Design review of a minibinder for an alphaproteobacterial glutathione S-transferase

The starting design was an 80-residue helical minibinder, modelled with its first and fourth helices against a mostly helical patch of a glutathione S-transferase from Alphaproteobacteria. All structures here were computed, and every verdict on binding came from a prediction rather than a measurement.

Target sequence: MILGLRADFHLMAETQPILYSFRRCPFAMRARLILKKCNVTVRLREIELKDKPKELLQASPKATVPVLVLPDQILEQSMDIILWAVSVSDPHNILVSWNADKAASAQFLKSLDDDFKHHLDRYKYAARFEPKDKNFHRDLAMLWIEDIEVKLSEMPYLSGKTIGIFDYMCLPFIRQFRIADPDWFDSQNLPNIHKSLSQFLESDLFKQVMQKMPIWKKTGIETEF

Starting binder sequence: SRAELASLVRMFQRYAGVPPADNAAEIEAAIGRGDLEETLRLLRERLRALGSDRADADMNALDRLLRRRLGRSSDDDSSS

The predicted pose of the binder on its target:
């Protein structure tokens, strides 16, 4: 056999989906975190936002990352990629808290978008919106952050006694909020968030998903992720 | 302060796309008196009348922010 041709095709079709990703994108980071926690291997194609490959545009006309290309479908939302990865393998049981109350879980994710991410974008990227309202949006986003601080004062993780889906969905965006003004963020009385974020940023998992990877359009190199 | 209330309400109205309305004079008068509760009540009525899908989220956030910035959270239990 070229162990090769049929076996290689079978392995690629079953175990080696293609992920288009941008290293610093918080939605793409969510997908990478979950793929690692689920032990699901992908062919990662790192992209540049300013020079997106034609293959990405063909797979997803909106061309936002993450995009997961499977043999029979294309997943364009980070949450769909997460649910797919868990369906393949979930050795760490990351959906326990989600499955305990799916309606409440969906509402929590909606609050992430409506109450936090909406204002985070207008704070971090104020030049794209209204620069004189930058700190108005910071302070609105901070209300959600304070609710998270309360939750983390009650349980070690957003997902409960063990780290899970809500932690991996929120930490990339909390990190983005800190990056907008680290000195200001670090001065806030958020002891549980500071501890949780520091533990995350120092973790082997974070280092693994944030490694620099060759730009696929420039190099032809995919990272086995 | 009345100036801070006015400033935050202006930023909120710009953000939320709240056009002038029949109750605009009532809102300005409530701001002028520093009447946080009446200002919030009138804004909430206006935002709900506009039918915004963000009306409750935006008003709840503004309410919390104003109480924090103006230091009124402890006084609200006394029916200020």
């Amino acid at each position: 056999m070229i162990l090769g041709l049929r076996a290689d095709f079978h392995l690629m079709a079953e175990t080696q989906p293609i992920l288009y990703s941008f290293r610093r994108c918080p939605f793409a980071m969510r997908a990478r975190l979950i793929l690692k926690k689920c032990n699901v291997t992908v062919r990662l194609r790192e992209i540049e936002l300013k020079d997106k490959p034609k293959e990405l545009l063909q797979a997803s006309p909106k061309a936002t990352v993450p995009v997961l290309v499977l043999p029979d479908q294309i997943l364009e939302q980070s949450m769909d990629i997460i649910l797919w990865a868990v369906s393949v393998s979930d050795p760490h049981n990351i959906l326990v808290s989600w499955n305990a109350d799916k309606a409440a879980s969906a509402q929590f994710l909606k609050s992430l978008d409506d109450d936090f991410k909406h204002h985070l974008d207008r704070y971090k990227y104020a030049a794209r919106f209204e620069p004189k309202d930058k700190n108005f949006h910071r302070d609105l986003a901070m209300l959600w952050i304070e609710d998270i601080e309360v939750k983390l004062s009650e349980m070690p993780y957003l997902s409960g006694k063990t780290i899970g889906i809500f932690d991996y969905m929120c930490l990339p965006f909390i990190r983005q909020f800190r990056i907008a003004d680290p000195d200001w963020f670090d001065s806030q009385n958020l002891p549980n968030i500071h501890k949780s974020l520091s533990q995350f940023l120092e973790s082997d998992l974070f280092k693994q998903v944030m490694q620099k990877m060759p730009i696929w359009k420039k190099t032809g190199i995919e990272t086995e992720f | 302060s009345r100036a801070e209330l006015a400033s935050l309400v202006r930023m909120f109205q710009r953000y939320a796309g709240v056009p002038p309305a029949d109750n605009a004079a009532e809102i300005e008068a409530a701001i002028g008196r520093g009447d946080l509760e009446e200002t919030l009540r009138l804004l909430r009525e206006r935002l709900r009348a506009l039918g915004s899908d963000r009306a409750d989220a935006d008003m709840n956030a503004l309410d919390r922010l104003l109480r924090r910035r103006l230091g009124r959270s402890s006084d609200d239990d006394s029916s200020s």

The binder's Leu8, Met11, Phe12 and Leu65 gathered around target Phe136. Its Tyr15 lay against target His118, His119, Arg122 and His137, hydrogen bonding to His118, and its Arg54 reached from a loop to the target's Asp114 backbone. Binder Arg14, Arg64, Arg68 and Arg69 formed salt bridges with target Asp133, Asp147, Glu146 and Asp139, respectively. All mutations were in the binder, and each mutant was built on and compared with the working design, the best up to that point.

After p.Met11Phe + p.Arg14Asp + p.Arg54His, predicted binding fell sharply. The mutant could not be placed reliably on the target. Asp14 put a negative charge where arginine had paired with target Asp133, Phe11 added bulk beside target Phe136, and His54 was probably too short to reach the target's Asp114 backbone. Any of these could have contributed.

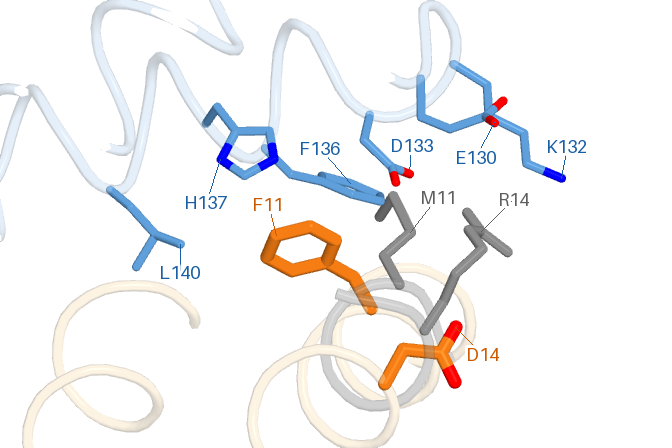
Binder p.Met11Phe and p.Arg14Asp near target Lys132, Asp133 and Phe136, with old side chains in gray, new ones in orange and target residues in blue. Throughout, dashed lines are the polar contacts of just the one model drawn; the text counts only contacts that most of the models share.

Under p.Phe12Met + p.Ala61Val + p.Arg64Glu, modelled binding was severely impaired. No dependable complex emerged. The binder gave up an aromatic ring against target Phe136, and Glu64 would be expected to repel target Asp147, the arginine's former partner. Val61 also enlarged a residue that had only grazed target Leu140 and Leu143.

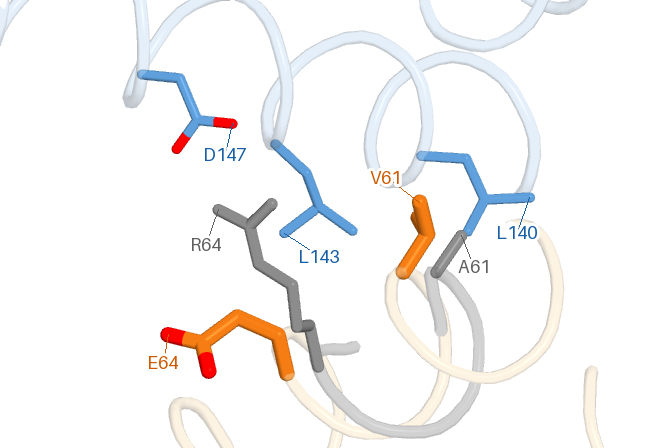
Binder p.Arg64Glu and p.Ala61Val, overlaid on the earlier pose, with target Leu140, Leu143 and Asp147.

In the p.Ser7Glu + p.Met11Gln mutant, the predicted interaction was strengthened. Gln11 kept methionine's contacts with target Asp133 and Phe136 and added a hydrogen bond to Asp133, while binder Arg14 settled against target Glu130 and Lys132. An amide plausibly suited this boundary between an aromatic ring and a carboxylate. Position 7 made no lasting target contact before or after, though its share of the gain was not tested separately. This mutant became the working design.

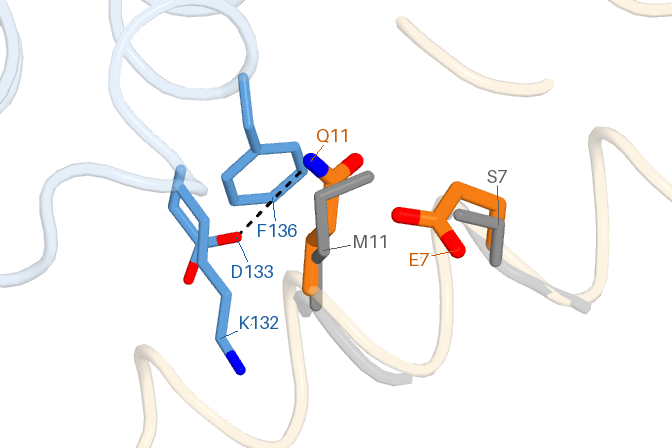
Binder p.Met11Gln and p.Ser7Glu with target Lys132, Asp133 and Phe136.

Computed binding after p.Gln11Arg + p.Arg14Glu + p.Glu45Ala was greatly reduced. Arg11 lost the hydrogen bond to target Asp133 and bonded to the target's Lys132 backbone instead. Glu14 formed a salt bridge with that lysine but sat close to the like-charged Asp133, and position 45 stayed off the interface. Binder Leu8 also lost target Phe136, and binder Tyr15 stopped resting on target His118 and His119, suggesting that the new pairings came at the cost of the first helix's fit.

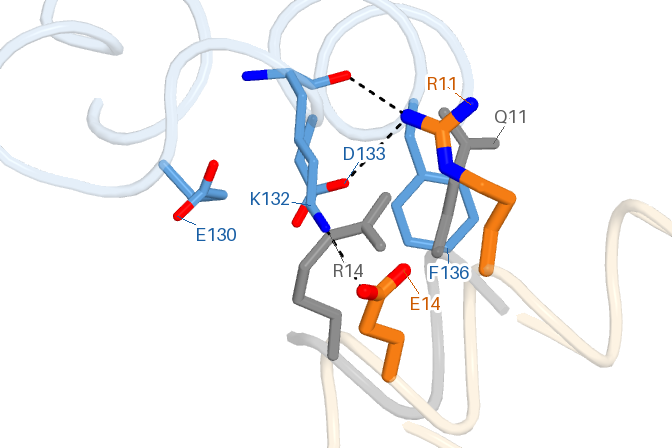
Binder p.Gln11Arg and p.Arg14Glu with target Glu130, Lys132, Asp133 and Phe136.

With p.Ala21Ser + p.Asp53Pro, predicted binding was essentially preserved. Both were loop positions that did not engage the target in either form, which probably explained the tolerance. The mutations were not carried forward.

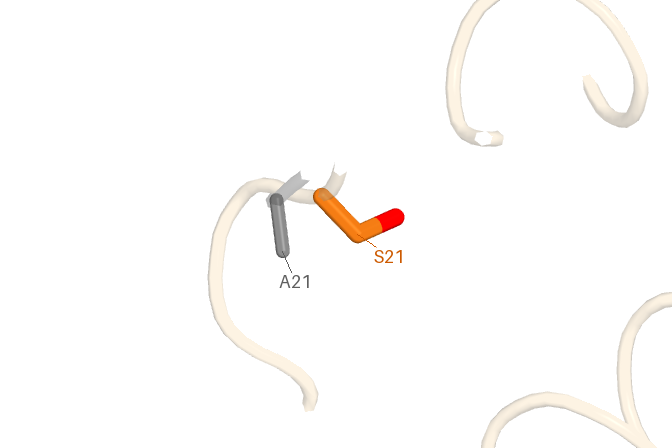
Binder p.Ala21Ser, with no target residue near enough to draw.

In the p.Leu8Arg + p.Ala61Ile + p.Leu62Gln mutant, the modelled interaction was much weakened. Its placement was uncertain. Arg8 brought a charge into the hydrophobic group around target Phe136, and Ile61 may have crowded target Leu140 and Leu143. Binder Leu62 had only brushed target Leu140, so a polar glutamine there may have mattered more to the binder's own fold.

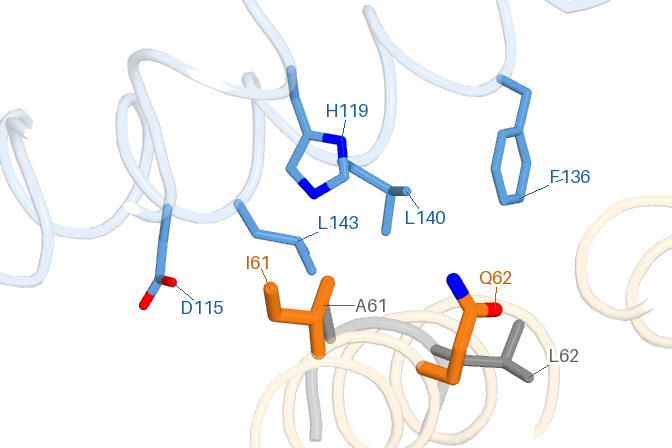
Binder p.Ala61Ile and p.Leu62Gln with target Phe136, Leu140 and Leu143.

After p.Leu8Val + p.Arg14Trp + p.Arg54Tyr, predicted binding dropped steeply. The model found no convincing arrangement. Valine shortened the reach toward target Phe136, and tryptophan could not form a salt bridge with target Asp133. Tyrosine was presumably a poor substitute for flexible Arg54, which in the working design hydrogen bonded to both target His118 and the Asp114 backbone.

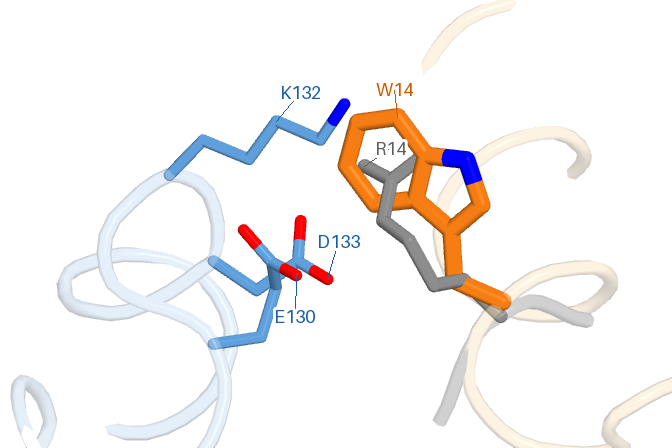
Binder p.Arg14Trp, overlaid on the earlier pose, with target Glu130, Lys132 and Asp133.

Under p.Arg14Glu + p.Ala61Val + p.Arg64Ala, computed binding was heavily impaired. With no trustworthy complex to inspect, the likeliest cause was the loss of the salt bridges to target Asp133 and Asp147, which had held different binder helices. Added bulk at position 61 may have compounded it.

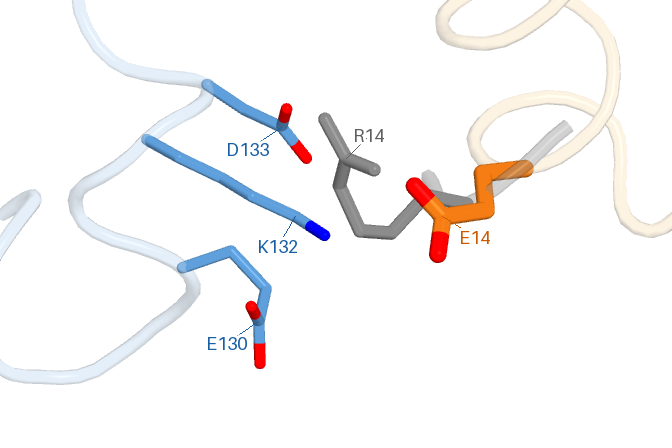
Binder p.Arg14Glu with target Glu130, Lys132 and Asp133.

In the p.Arg64Gly + p.Leu65Val mutant, the predicted interaction was far weaker. The binder had no well-defined position. Glycine removed the side chain that had met target Leu143 and Asp147, and valine shortened the one lying against target Phe136, Asp139 and Leu140. Both replacements also favor helices less, so the fourth helix itself may have suffered.

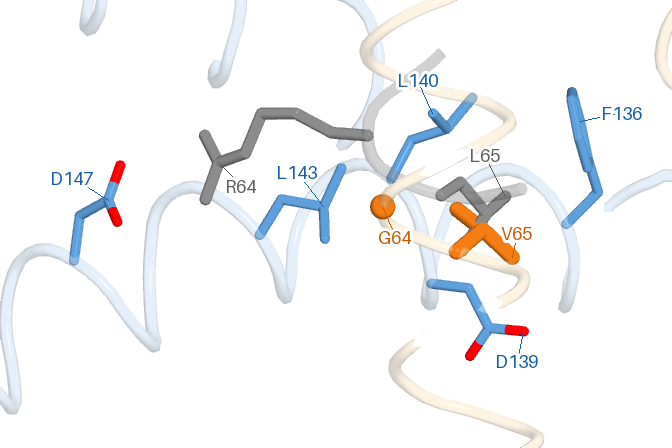
Binder p.Leu65Val and p.Arg64Gly with target Phe136, Asp139, Leu140, Leu143 and Asp147.

Modelled binding after p.Phe12Arg + p.Asp58Leu was greatly reduced. The docking was unreliable. Binder Asp58 had made no consistent target contact, so suspicion fell more on exchanging the ring beside target Phe136 for a charged side chain, although the mutations were not separated.

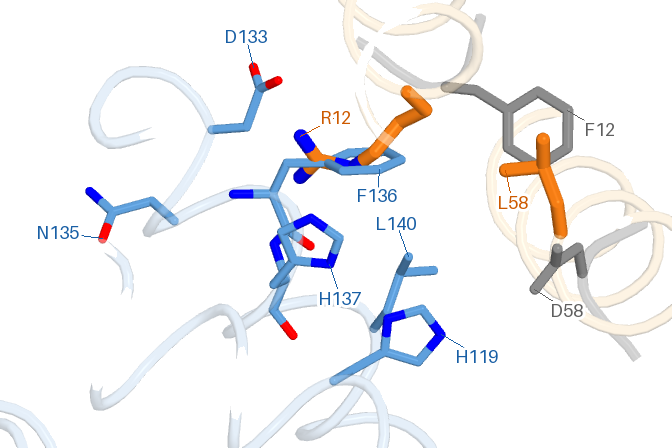
Binder p.Phe12Arg and p.Asp58Leu, overlaid on the earlier pose, with target His119, Phe136, His137 and Leu140.

Under p.Asp58Gln + p.Ala61Ile + p.Arg64Trp, predicted binding was severely impaired. No credible complex was obtained. Position 58 had not engaged the target, but Ile61 and Trp64 both added bulk near target Leu143, and tryptophan offered no charge to target Asp147.

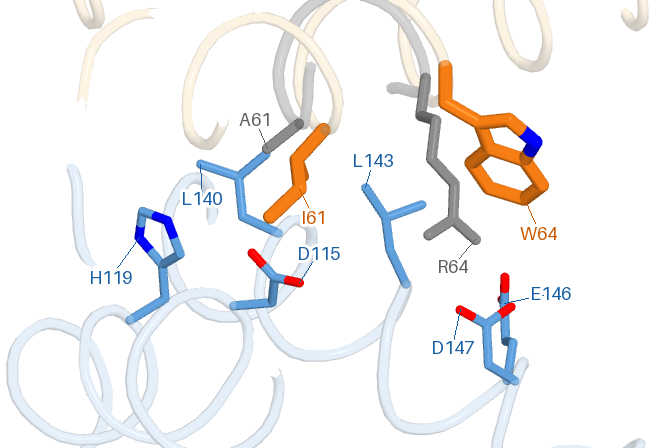
Binder p.Arg64Trp and p.Ala61Ile, overlaid on the earlier pose, with target Leu140, Leu143 and Asp147.

In the p.Ala57Gly + p.Arg64Leu mutant, the computed interaction was much weakened. Leu64 still rested on target Leu143 but lacked arginine's hydrogen bond to that residue's backbone and its salt bridge with target Asp147. Gly57 lost only a glancing contact with target Asp115, though it may have loosened the helix. The comparison suggested that hydrophobic contact alone was insufficient at position 64.

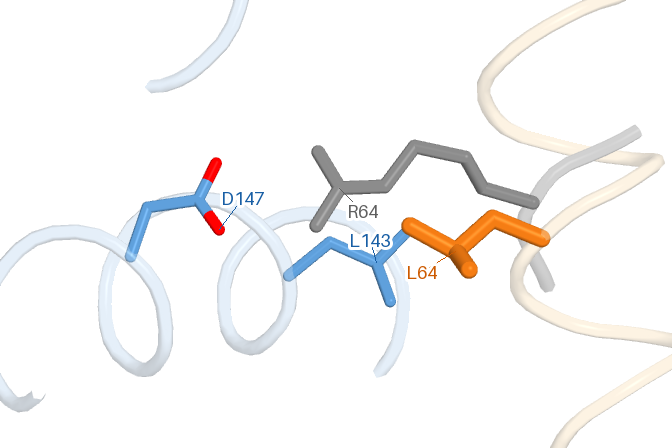
Binder p.Arg64Leu with target Leu143 and Asp147.

After p.Arg14His + p.Leu62Tyr, predicted binding fell a long way. The mutant's position on the target was unresolved. Histidine, shorter and mostly uncharged, was unlikely to maintain the salt bridge with target Asp133, while Tyr62 may have been too large for its place near target Leu140.

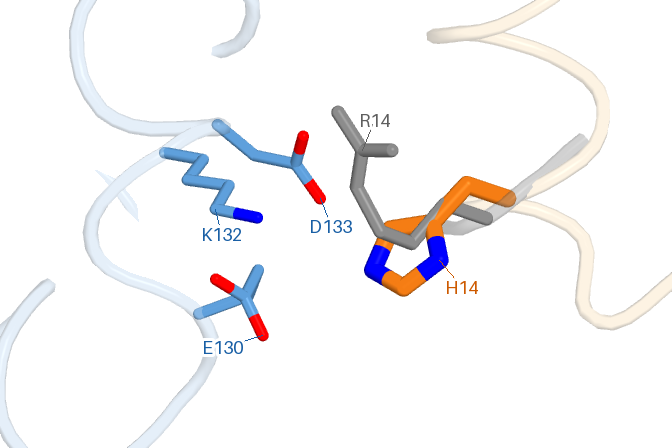
Binder p.Arg14His with target Glu130, Lys132 and Asp133.

Under p.Gln11Arg + p.Arg54Leu, modelled binding was heavily impaired. No arrangement could be trusted. Leucine's side chain could not make the hydrogen bonds to target Asp114 and His118, and Arg11 may again have failed to reproduce glutamine's bond to target Asp133.

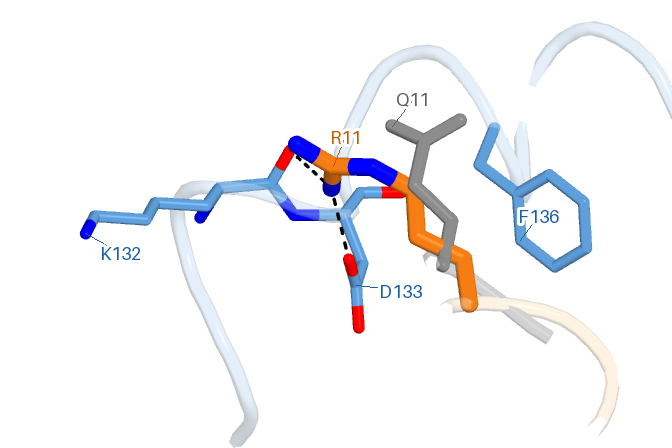
Binder p.Gln11Arg with target Lys132, Asp133 and Phe136.

In the p.Arg54Lys + p.Ala57Asn + p.Arg64His mutant, the predicted interaction was far weaker. Lys54 left target Asp114 and His118 for a salt bridge with Asp115, which Asn57 no longer touched. His64 kept contact with target Leu143 but lost Asp147. Binder Gln11 gained a hydrogen bond to the target's Lys132 backbone, yet binder Leu8 lost target Phe136, binder Arg14 left target Glu130, and binder Tyr15 lost its hydrogen bond to target His118. Positive charge alone apparently could not replace arginine's hydrogen bonding at position 54, though the other mutations clouded that reading.

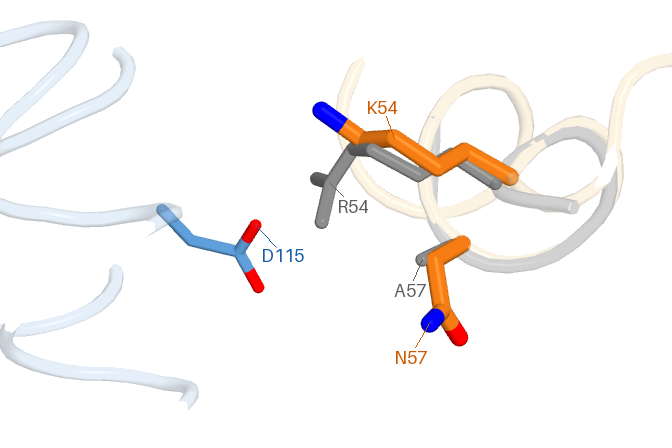
Binder p.Arg54Lys and p.Ala57Asn near target Asp115, with the old binder overlaid on the new pose.

Computed binding after p.Tyr15Ser + p.Arg68Trp was sharply reduced. Ser15 merely skimmed target Phe136 and His137, leaving behind the tyrosine's hydrogen bond and broad contact among the target histidines and Arg122. Trp68 traded the salt bridge with target Glu146 for contact with Asp139, Met142 and Leu143. That new surface apparently did not make up for the losses.

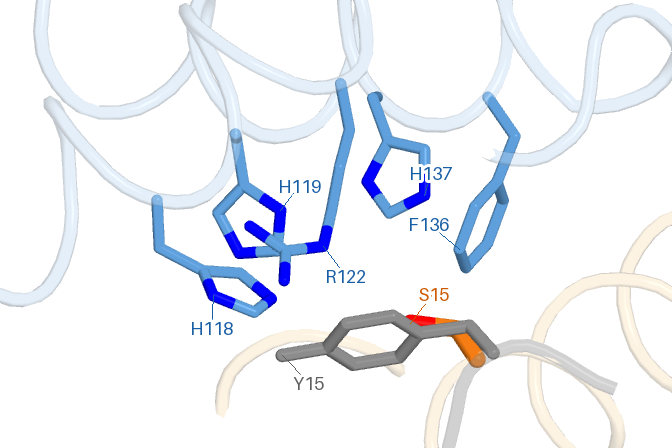
Binder p.Tyr15Ser with target His118, His119, Arg122, Phe136 and His137.

With p.Ala21Ser + p.Ile31Val + p.Arg46Ala, predicted binding was improved. These positions, in a loop and the second and third helices, made no lasting target contact before or after, so the contacts did not explain the gain. An effect on the binder's own fold was possible. This mutant became the working design.

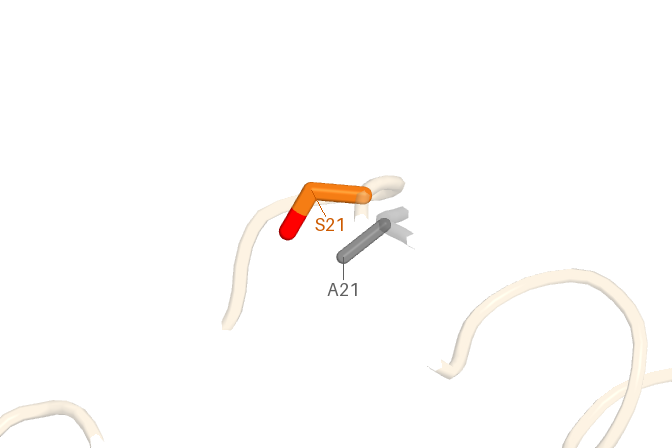
Binder p.Ala21Ser, shown without target residues because none lay close enough.

In the p.Leu8Phe + p.Tyr15Phe + p.Arg68Glu mutant, the modelled interaction was greatly weakened. The binder could not be positioned with any certainty. Phe15 lacked the hydroxyl that bonded to target His118, Glu68 would be expected to repel target Glu146, and Phe8 may have fitted poorly against target Phe136.

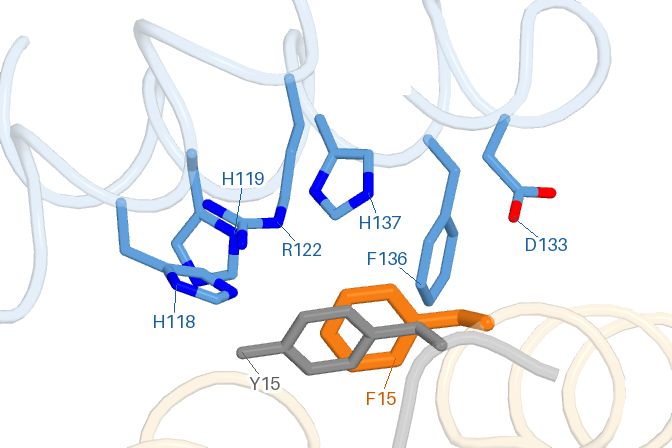
Binder p.Tyr15Phe with target His118, His119, Arg122 and His137.

The best design overall carried p.Ser7Glu + p.Met11Gln + p.Ala21Ser + p.Ile31Val + p.Arg46Ala. Its predicted binding was far better than that of the starting design, and its interface was modelled with confidence.

Final binder sequence: SRAELAELVRQFQRYAGVPPSDNAAEIEAAVGRGDLEETLRLLREALRALGSDRADADMNALDRLLRRRLGRSSDDDSSS

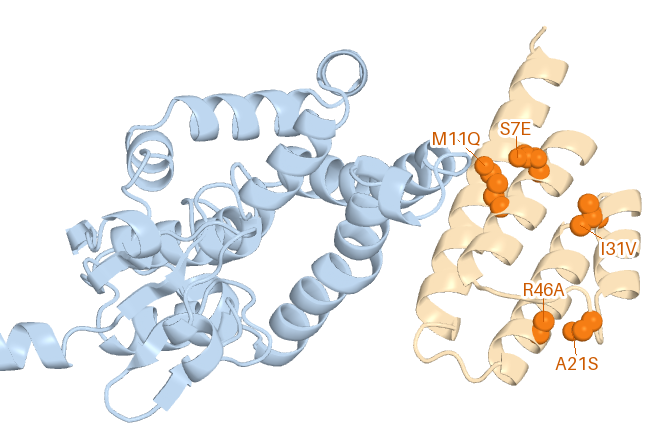
The whole final complex, with the target in pale blue, the binder in pale orange and side chains that differ from the start as orange spheres.

The predictions favored a hydrophobic center with polar contacts around it, although mutations always came in groups and individual roles remained inferences. Target Phe136 was best served by binder Leu8, Phe12 and Leu65, with Gln11 alongside to hydrogen bond to target Asp133. Position 15 favored tyrosine, with a ring to lie among the target histidines and a hydroxyl for His118. Position 54 favored arginine, which bonded to target His118 and the Asp114 backbone. The target's acidic Asp133, Asp147 and Glu146 favored binder arginines at 14, 64 and 68, while binder Arg69, paired with target Asp139, was never varied.

The changes to avoid, by these predictions, were neutralizing or reversing those arginines, putting a charge or a differently sized residue into the group around target Phe136, and enlarging binder Ala61 beside target Leu140 and Leu143. Mutants that gained a new salt bridge or hydrophobic contact while giving up established ones fared poorly. The predictions favored keeping the existing contacts and making modest changes at their edge or away from the interface.